# Substitutions in a minibinder against the bactofilin CcmA

The starting design is a 63-residue minibinder that lays two strands against strands of CcmA, a cytoskeletal protein of the bactofilin family from Cupriavidus. All structures and binding effects described here are computed predictions, not laboratory measurements.

Target sequence: MFSKKKGLSIDTLIGADAVIVGDVTFAGGLRLDGRVRGNVTGTEGKPSMLVLSEKAVIEGEVRVGHLILNGSVTGPVHAAELLELQPNARVYGEVHYAALEMHQGALVEGRLVPLAQGEPKALPNLSAPAAVAAELVEADRKDVSQPDAPEAA

Starting binder: GPRLRIQAPKNSYIRMKNDGDSVEITIYYDGKIYTIEAEIEDGYIPPPPFEGDNLKLQFEEIN

Structure prediction before any mutation:
């Protein structure tokens, strides 16, 4: 059932009808299908993987090593190793990531803050069905950092 | 940095990886691979605009 998940196996399941008001701390793999109003945090010093299914909702901060997201998070996200946003993923808040993967349809509304981190864990490098010579393309379109250079914090 | 609205375009898969003073953005679309280097400003990236063929990556700045 979860044998194809990268990294950790799922040790904890929170079902789709569950509603938690409060903070969740876990180690290893957690699959969350329900709703949490609070922070979801991997235990310090232990590996953590959070899998958020399509109908899952977190209203609060997420801090984990590996996040596979197909539901919604409203609040800050910290993914220390890998953040994978699947097609139904919706993130409203700041995203702190070492490596970020976005599948078609995934949406982020907030700031993208890359962590000063080295290598992510083994990520797929190429998945195109027929490899074609890659071409670097610099698009000429709407600038999101045009006249008002960011007044960064 | 700016607050952005970013949605991965249809038929695409986007990877972003910190590469020191920049972020390398790899876009897989329609069997092609595009690589864009975005400079990091104050610990975030301002995503560069990208448009190719029928693919348009929208990094829309919001208020």
């Amino acid at each position: 059932m979860f044998s194809k998940k990268k990294g950790l196996s799922i040790d904890t399941l929170i079902g789709a009808d569950a509603v938690i008001v409060g903070d969740v701390t876990f180690a290893g793999g957690l699959r969350l299908d329900g709703r949490v109003r609070g922070n979801v945090t991997g235990t310090e010093g232990k590996p953590s993987m959070l899998v958020l299914s399509e109908k899952a909702v977190i209203e609060g901060e997420v801090r984990v090593g590996h996040l596979i997201l197909n539901g919604s998070v409203t609040g800050p996200v910290h993914a220390a190793e890998l953040l994978e946003l699947q097609p139904n993923a919706r993130v409203y808040g700041e995203v702190h990531y070492a490596a970020l993967e976005m599948h078609q349809g995934a949406l982020v509304e907030g700031r993208l803050v890359p962590l000063a981190q080295g290598e992510p864990k083994a990520l797929p490098n190429l998945s195109a069905p027929a490899a074609v010579a890659a071409e670097l393309v610099e698009a000429d379109r709407k600038d999101v950092s045009q006249p008002d250079a960011p007044e960064a914090a | 940095g700016p607050r952005l609205r970013i949605q991965a375009p249809k038929n695409s898969y986007i990877r972003m990886k910190n590469d020191g003073d920049s972020v390398e953005i790899t876009i897989y679309y329609d069997g092609k691979i595009y690589t864009i280097e975005a400079e990091i400003e104050d610990g975030y990236i301002p995503p560069p605009p990208f448009e190719g063929d029928n693919l348009k990556l929208q990094f829309e700045e919001i208020n």

The binder's first strand makes backbone hydrogen bonds with target Gly105, Ala106, Val108 and Gly110, and its second with target Leu100 and Met102. Binder Ile6, Ala8 and Met16 cover a hydrophobic patch that includes target Met102 and Leu112, while binder Asn18, Val23, Ile40 and Ile45 surround target Pro114. Each mutant is made from the best binder so far, the baseline, and compared with it.

Mutant 1. Pro2 to Tyr changes a loop residue that grazes target Gly110 and Arg111. With it introduced, predicted affinity falls, and Pro2 stays. No reliable pose emerges, so contacts cannot explain the loss.

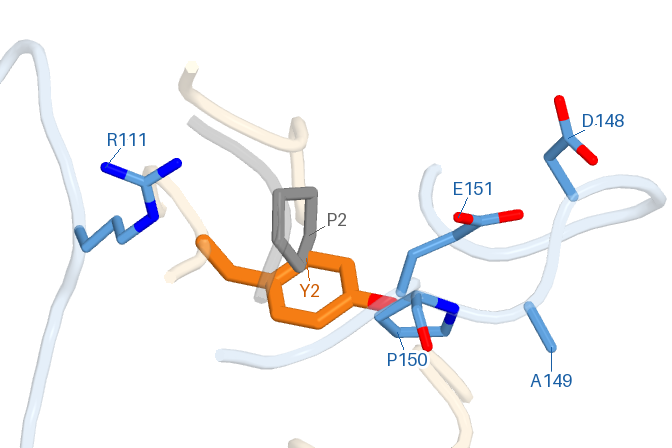
Pro2 to Tyr, overlaid on the baseline pose near target Arg111, with the old side chain gray, the new one orange and target residues blue. Dashes in these pictures mark polar contacts in a single prediction; a bond that most other predictions lack is treated as absent in the text.

Mutant 2. Ile33 to Val and Pro49 to Ser alter strand residues with no lasting target contact. The pair is expected to improve binding and enters the baseline. Neither new residue engages the target, but the pose shifts and binder Arg5 gains a salt bridge to target Glu109, a possible indirect benefit.

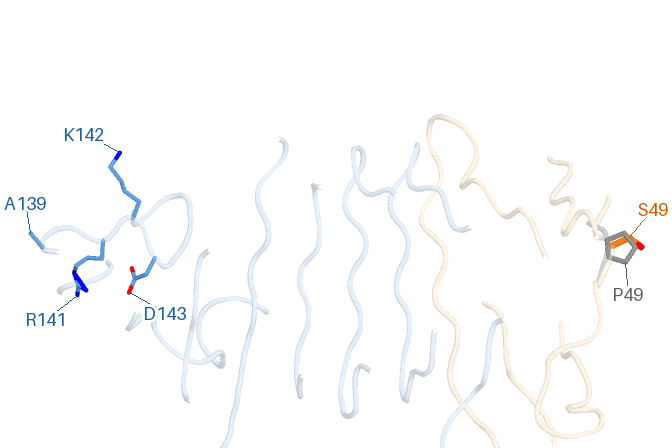
Pro49 to Ser, with target Ala139, Arg141, Lys142 and Asp143.

Mutant 3. Asp19 to Lys reverses a second-strand charge that has no steady target partner. Set against the baseline, its predicted binding is superior, and Lys19 is kept. The binder moves, but the lysine finds no partner either, leaving the gain unexplained.

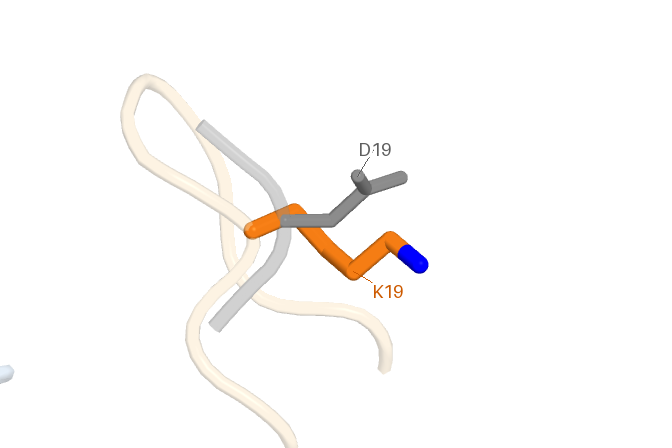
Asp19 to Lys, with no target residue near enough to draw.

Mutant 4. Gln7 to Tyr, Lys17 to Arg and Gly43 to Met come together. Gln7 hydrogen-bonds to the backbone of target Gly105 and rests on Leu107; Lys17 brushes target Ala98, and Gly43 skims target Leu112 through Pro114. I read the prediction as a large loss for binding, and the baseline stands. Without a dependable pose, the cause remains open.

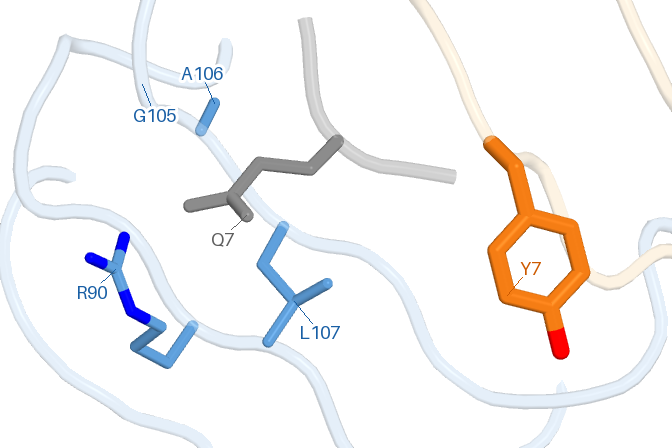
Gln7 to Tyr, overlaid on the baseline pose near target Gly105, Ala106 and Leu107.

Mutant 5. Lys17 to Val, Asn18 to Arg and Glu24 to Arg follow. Of the old residues, only Asn18 is closely engaged, touching target Ala98 and Pro114 and hydrogen-bonding to the Ala98 and Leu115 backbones. Our model suggests the set enhances recognition, and all three carry forward. Val17 meets target Ala99, while Arg18 bonds to the backbone of target Pro114 and lies against Pro114 and Ala116. Arg24 has no steady contact. Valine's preference for strands and arginine's reach may both help.

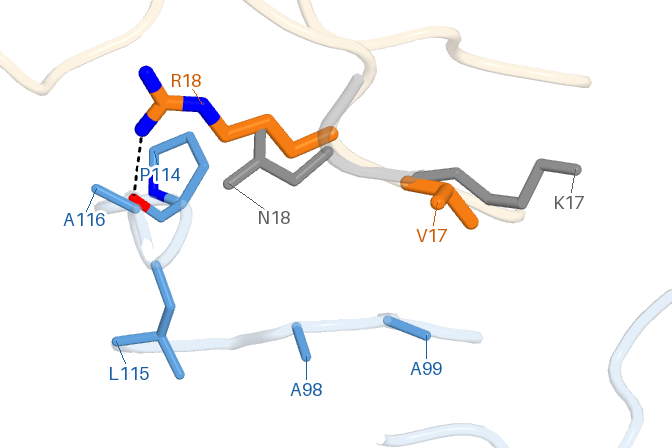
Asn18 to Arg and Lys17 to Val, with target Ala98, Ala99, Pro114 and Ala116.

Mutant 6. Ser12 to Thr alters a loop residue whose backbone pairs with target Gln104. The computed effect on binding is neutral, so Ser12 remains. Threonine keeps the same bond, which presumably depends little on an added methyl group.

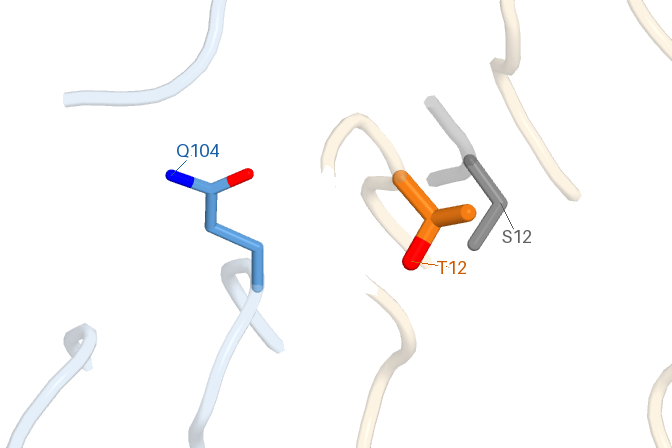
Ser12 to Thr, with target Gln104.

Mutant 7. Arg18 to Asn, Val23 to Ile and Gly43 to Asp all border target Pro114, which Arg18 and Val23 touch and Gly43 grazes. With these introduced, predicted affinity falls sharply, and none is kept. No trustworthy pose results. Earlier baselines accommodate Asn18, so crowding at binder position 23 or 43 is plausible, though not isolated.

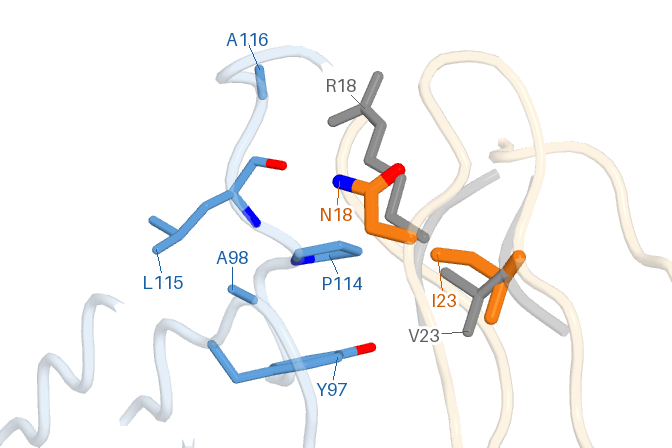
Arg18 to Asn and Val23 to Ile, overlaid on the baseline pose near target Ala98 and Pro114.

Mutant 8. Gly1 to Pro, Ile6 to Val and Gln7 to Glu replace residues contacting, respectively, target Arg111, Met102 and Leu112, and Gly105 and Leu107. The trio is expected to improve binding and joins the baseline. Pro1 keeps the backbone bond to target Arg111 and adds packing. Val6 retains target Met102 but loses Leu112, and Glu7 gives up its hydrogen bond and its contact with target Leu107. Proline's packing and rigidity may outweigh these losses, but the credit cannot be assigned.

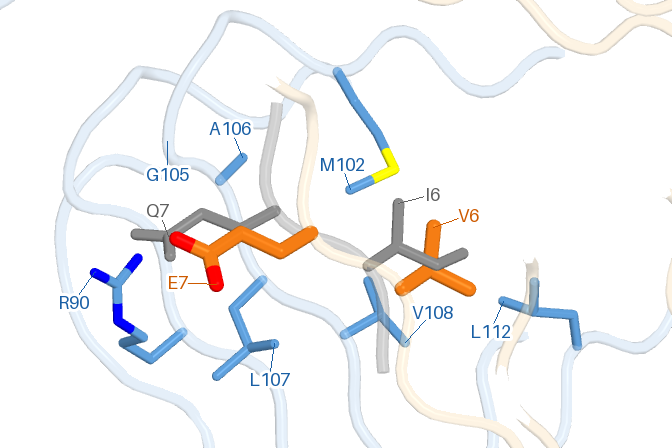
Ile6 to Val and Gln7 to Glu, with target Met102, Gly105, Leu107 and Leu112.

Mutant 9. Glu7 to Asp shortens a side chain resting on target Gly105. Against the baseline, modelled binding is far inferior, and Glu7 stays. The pose is uncertain. Since charge is unchanged, aspartate's shorter reach or poorer fit to strands is the likelier cause.

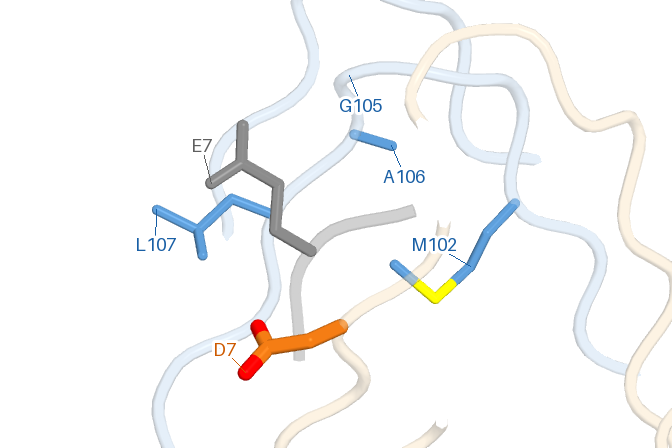
Glu7 to Asp, overlaid on the baseline pose near target Gly105 and Leu107.

Mutant 10. Val6 to Ile, Glu7 to Met and Ala8 to Met rework the first strand. Val6 touches target Met102, Glu7 target Gly105, and Ala8 target Met102 and Gln104. As I see it, this is a large predicted loss, and it is dropped. Ile6 regains target Leu112, Met7 meets target Leu107, and Met8 adds target His103, yet the pose shifts. Since earlier baselines carry Ile6, the methionines are more suspect; position 8 may lack room.

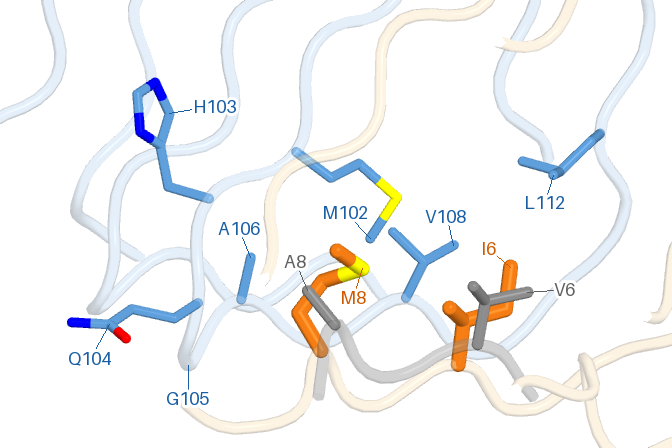
Ala8 to Met and Val6 to Ile, with target Met102, His103, Gln104 and Leu112.

Mutant 11. Pro48 to Met changes a fifth-strand residue without persistent target contact. Our model suggests it enhances recognition, and it is adopted. Met48 makes no steady contact either, but the binder resettles. Its Ile45 gains a backbone bond to target Leu112 and packing against Leu112 and Pro114, while binder Arg18 and Val23 lose some contacts. Removing proline may let the neighbouring loop seat better.

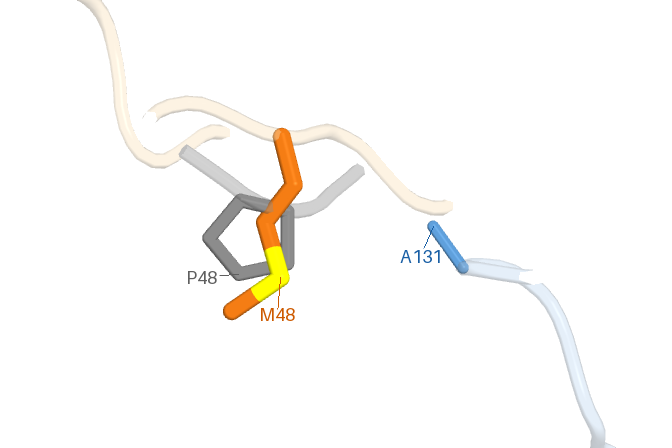
Pro48 to Met, with target Ala131.

Mutant 12. Ala8 to Pro accompanies Ile36 to Ser and Phe50 to Tyr. Ala8 pairs with the backbones of target Gly105 and Ala106, Phe50 touches target Ala134, and Ile36 has no steady target partner. The computed effect is a large reduction in binding, so the baseline holds. Both backbone bonds disappear, as does the contact with target Ala134. Proline lacks an amide hydrogen and probably disrupts strand pairing, though the other substitutions may contribute.

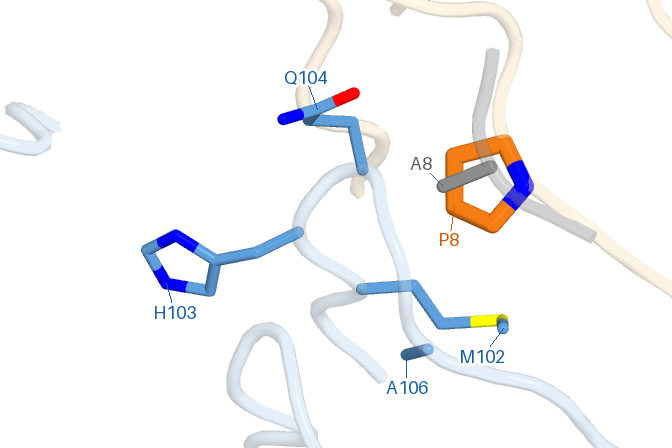
Ala8 to Pro, with target Met102, His103, Gln104 and Ala106.

Mutant 13. Arg3 to Glu comes with Glu7 to Gln and Ile36 to Pro. Arg3 lies against target Gly110 and the like-charged Arg111, Glu7 now only skims target Gly105 through Leu107, and Ile36 remains unengaged. With these introduced, predicted affinity holds about steady, and none is retained. Glu3 forms a salt bridge with target Arg111 and Gln7 recovers its earlier contacts. A strand proline at position 36 could offset these, or they may add little.

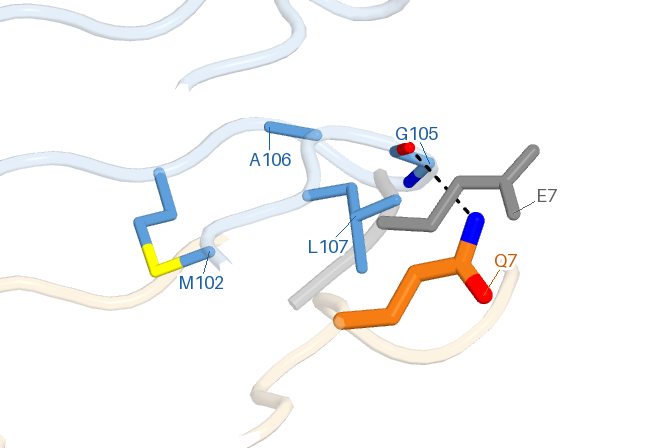
Glu7 to Gln, with target Gly105, Ala106 and Leu107.

Mutant 14. Arg3 to Glu and Ser12 to Thr revisit the residues beside target Arg111 and Gln104. They are expected to leave binding much as it is, and the baseline is unchanged. The salt bridge forms again. Since Thr12 alone is neutral, the bridge seems worth little, perhaps because water competes for the charges.

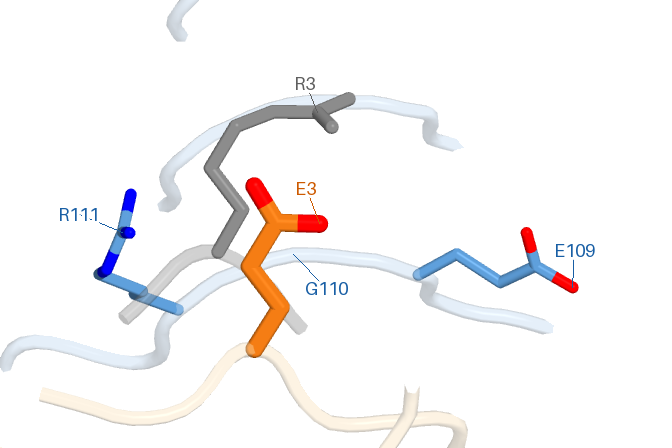
Arg3 to Glu, with target Glu109, Gly110 and Arg111.

Mutant 15. Pro1 to Leu, Val6 to Ala and Asn11 to Asp replace residues contacting target Arg111, Met102 and Gln104, respectively. Set against the baseline, predicted binding is far inferior, and the mutant is discarded. Asp11 keeps its backbone bond, but Leu1 loses the one to target Arg111, Ala6 no longer reaches target Met102, and binder Ala8 unpairs from target Gly105. Reduced hydrophobic cover may help loosen the strand.

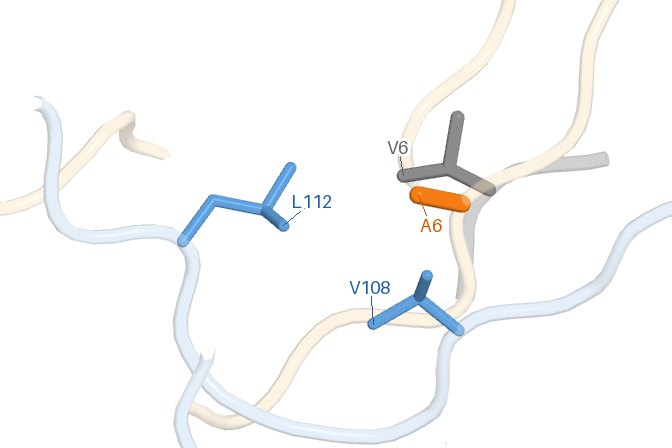
Val6 to Ala, with target Val108 and Leu112.

Mutant 16. Arg3 to Glu and Ser12 to Thr, beside target Arg111 and Gln104, are joined by Asp30 to Lys, at a loop position without steady target contact. The modelled effect on binding is neutral, and the baseline stays. Glu3 again bridges to target Arg111, while Lys30 adds no contact.

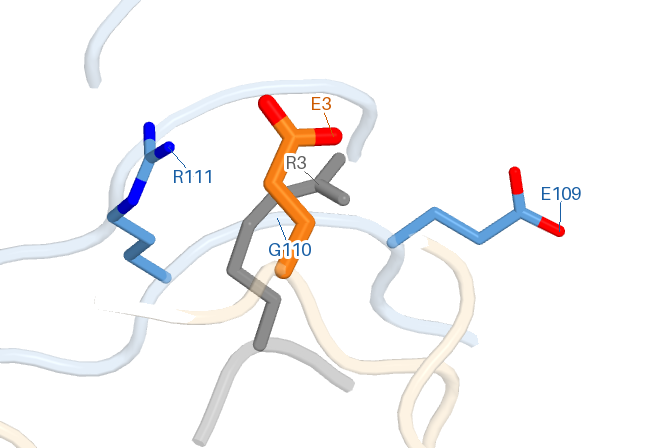
Arg3 to Glu, beside target Glu109, Gly110 and Arg111.

The best design overall is mutant 11, which has a confidently modelled interface and is predicted to bind far better than the start. It carries Pro1, Val6, Glu7, Val17, Arg18, Lys19, Arg24, Val33, Met48 and Ser49.

Final binder: PPRLRVEAPKNSYIRMVRKGDSVRITIYYDGKVYTIEAEIEDGYIPPMSFEGDNLKLQFEEIN

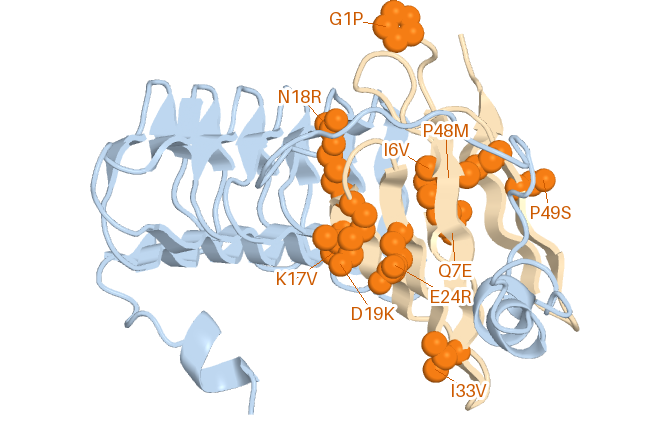
The final complex, with the target pale blue, the binder pale orange and side chains that differ from the start as orange spheres.

The predictions favor a binder that preserves backbone pairing through its positions 4, 6, 8, 12, 14, 16 and 45. Against target Met102, they favor a branched hydrophobic residue, Val or Ile, at position 6 and a small alanine at 8. Position 7 accepts Glu or Gln. Binder Tyr13 and Met16, never varied, supply further packing, and Arg5 and Arg15 complement target Glu109 and Glu101. Binder Pro1, Val17 and Arg18 appear to suit target Arg111, Ala99 and Pro114, although each arrives with other substitutions.

The clearest thing to avoid in the binder is Asp at position 7. Combined substitutions also cast suspicion on Pro or Met at 8, Ala at 6, and replacing Gly43. Extra contacts or a salt bridge to target Arg111 do not ensure better predicted binding, whereas residues outside the interface, such as binder Lys19 and Met48, can improve it, possibly by changing how the binder sits.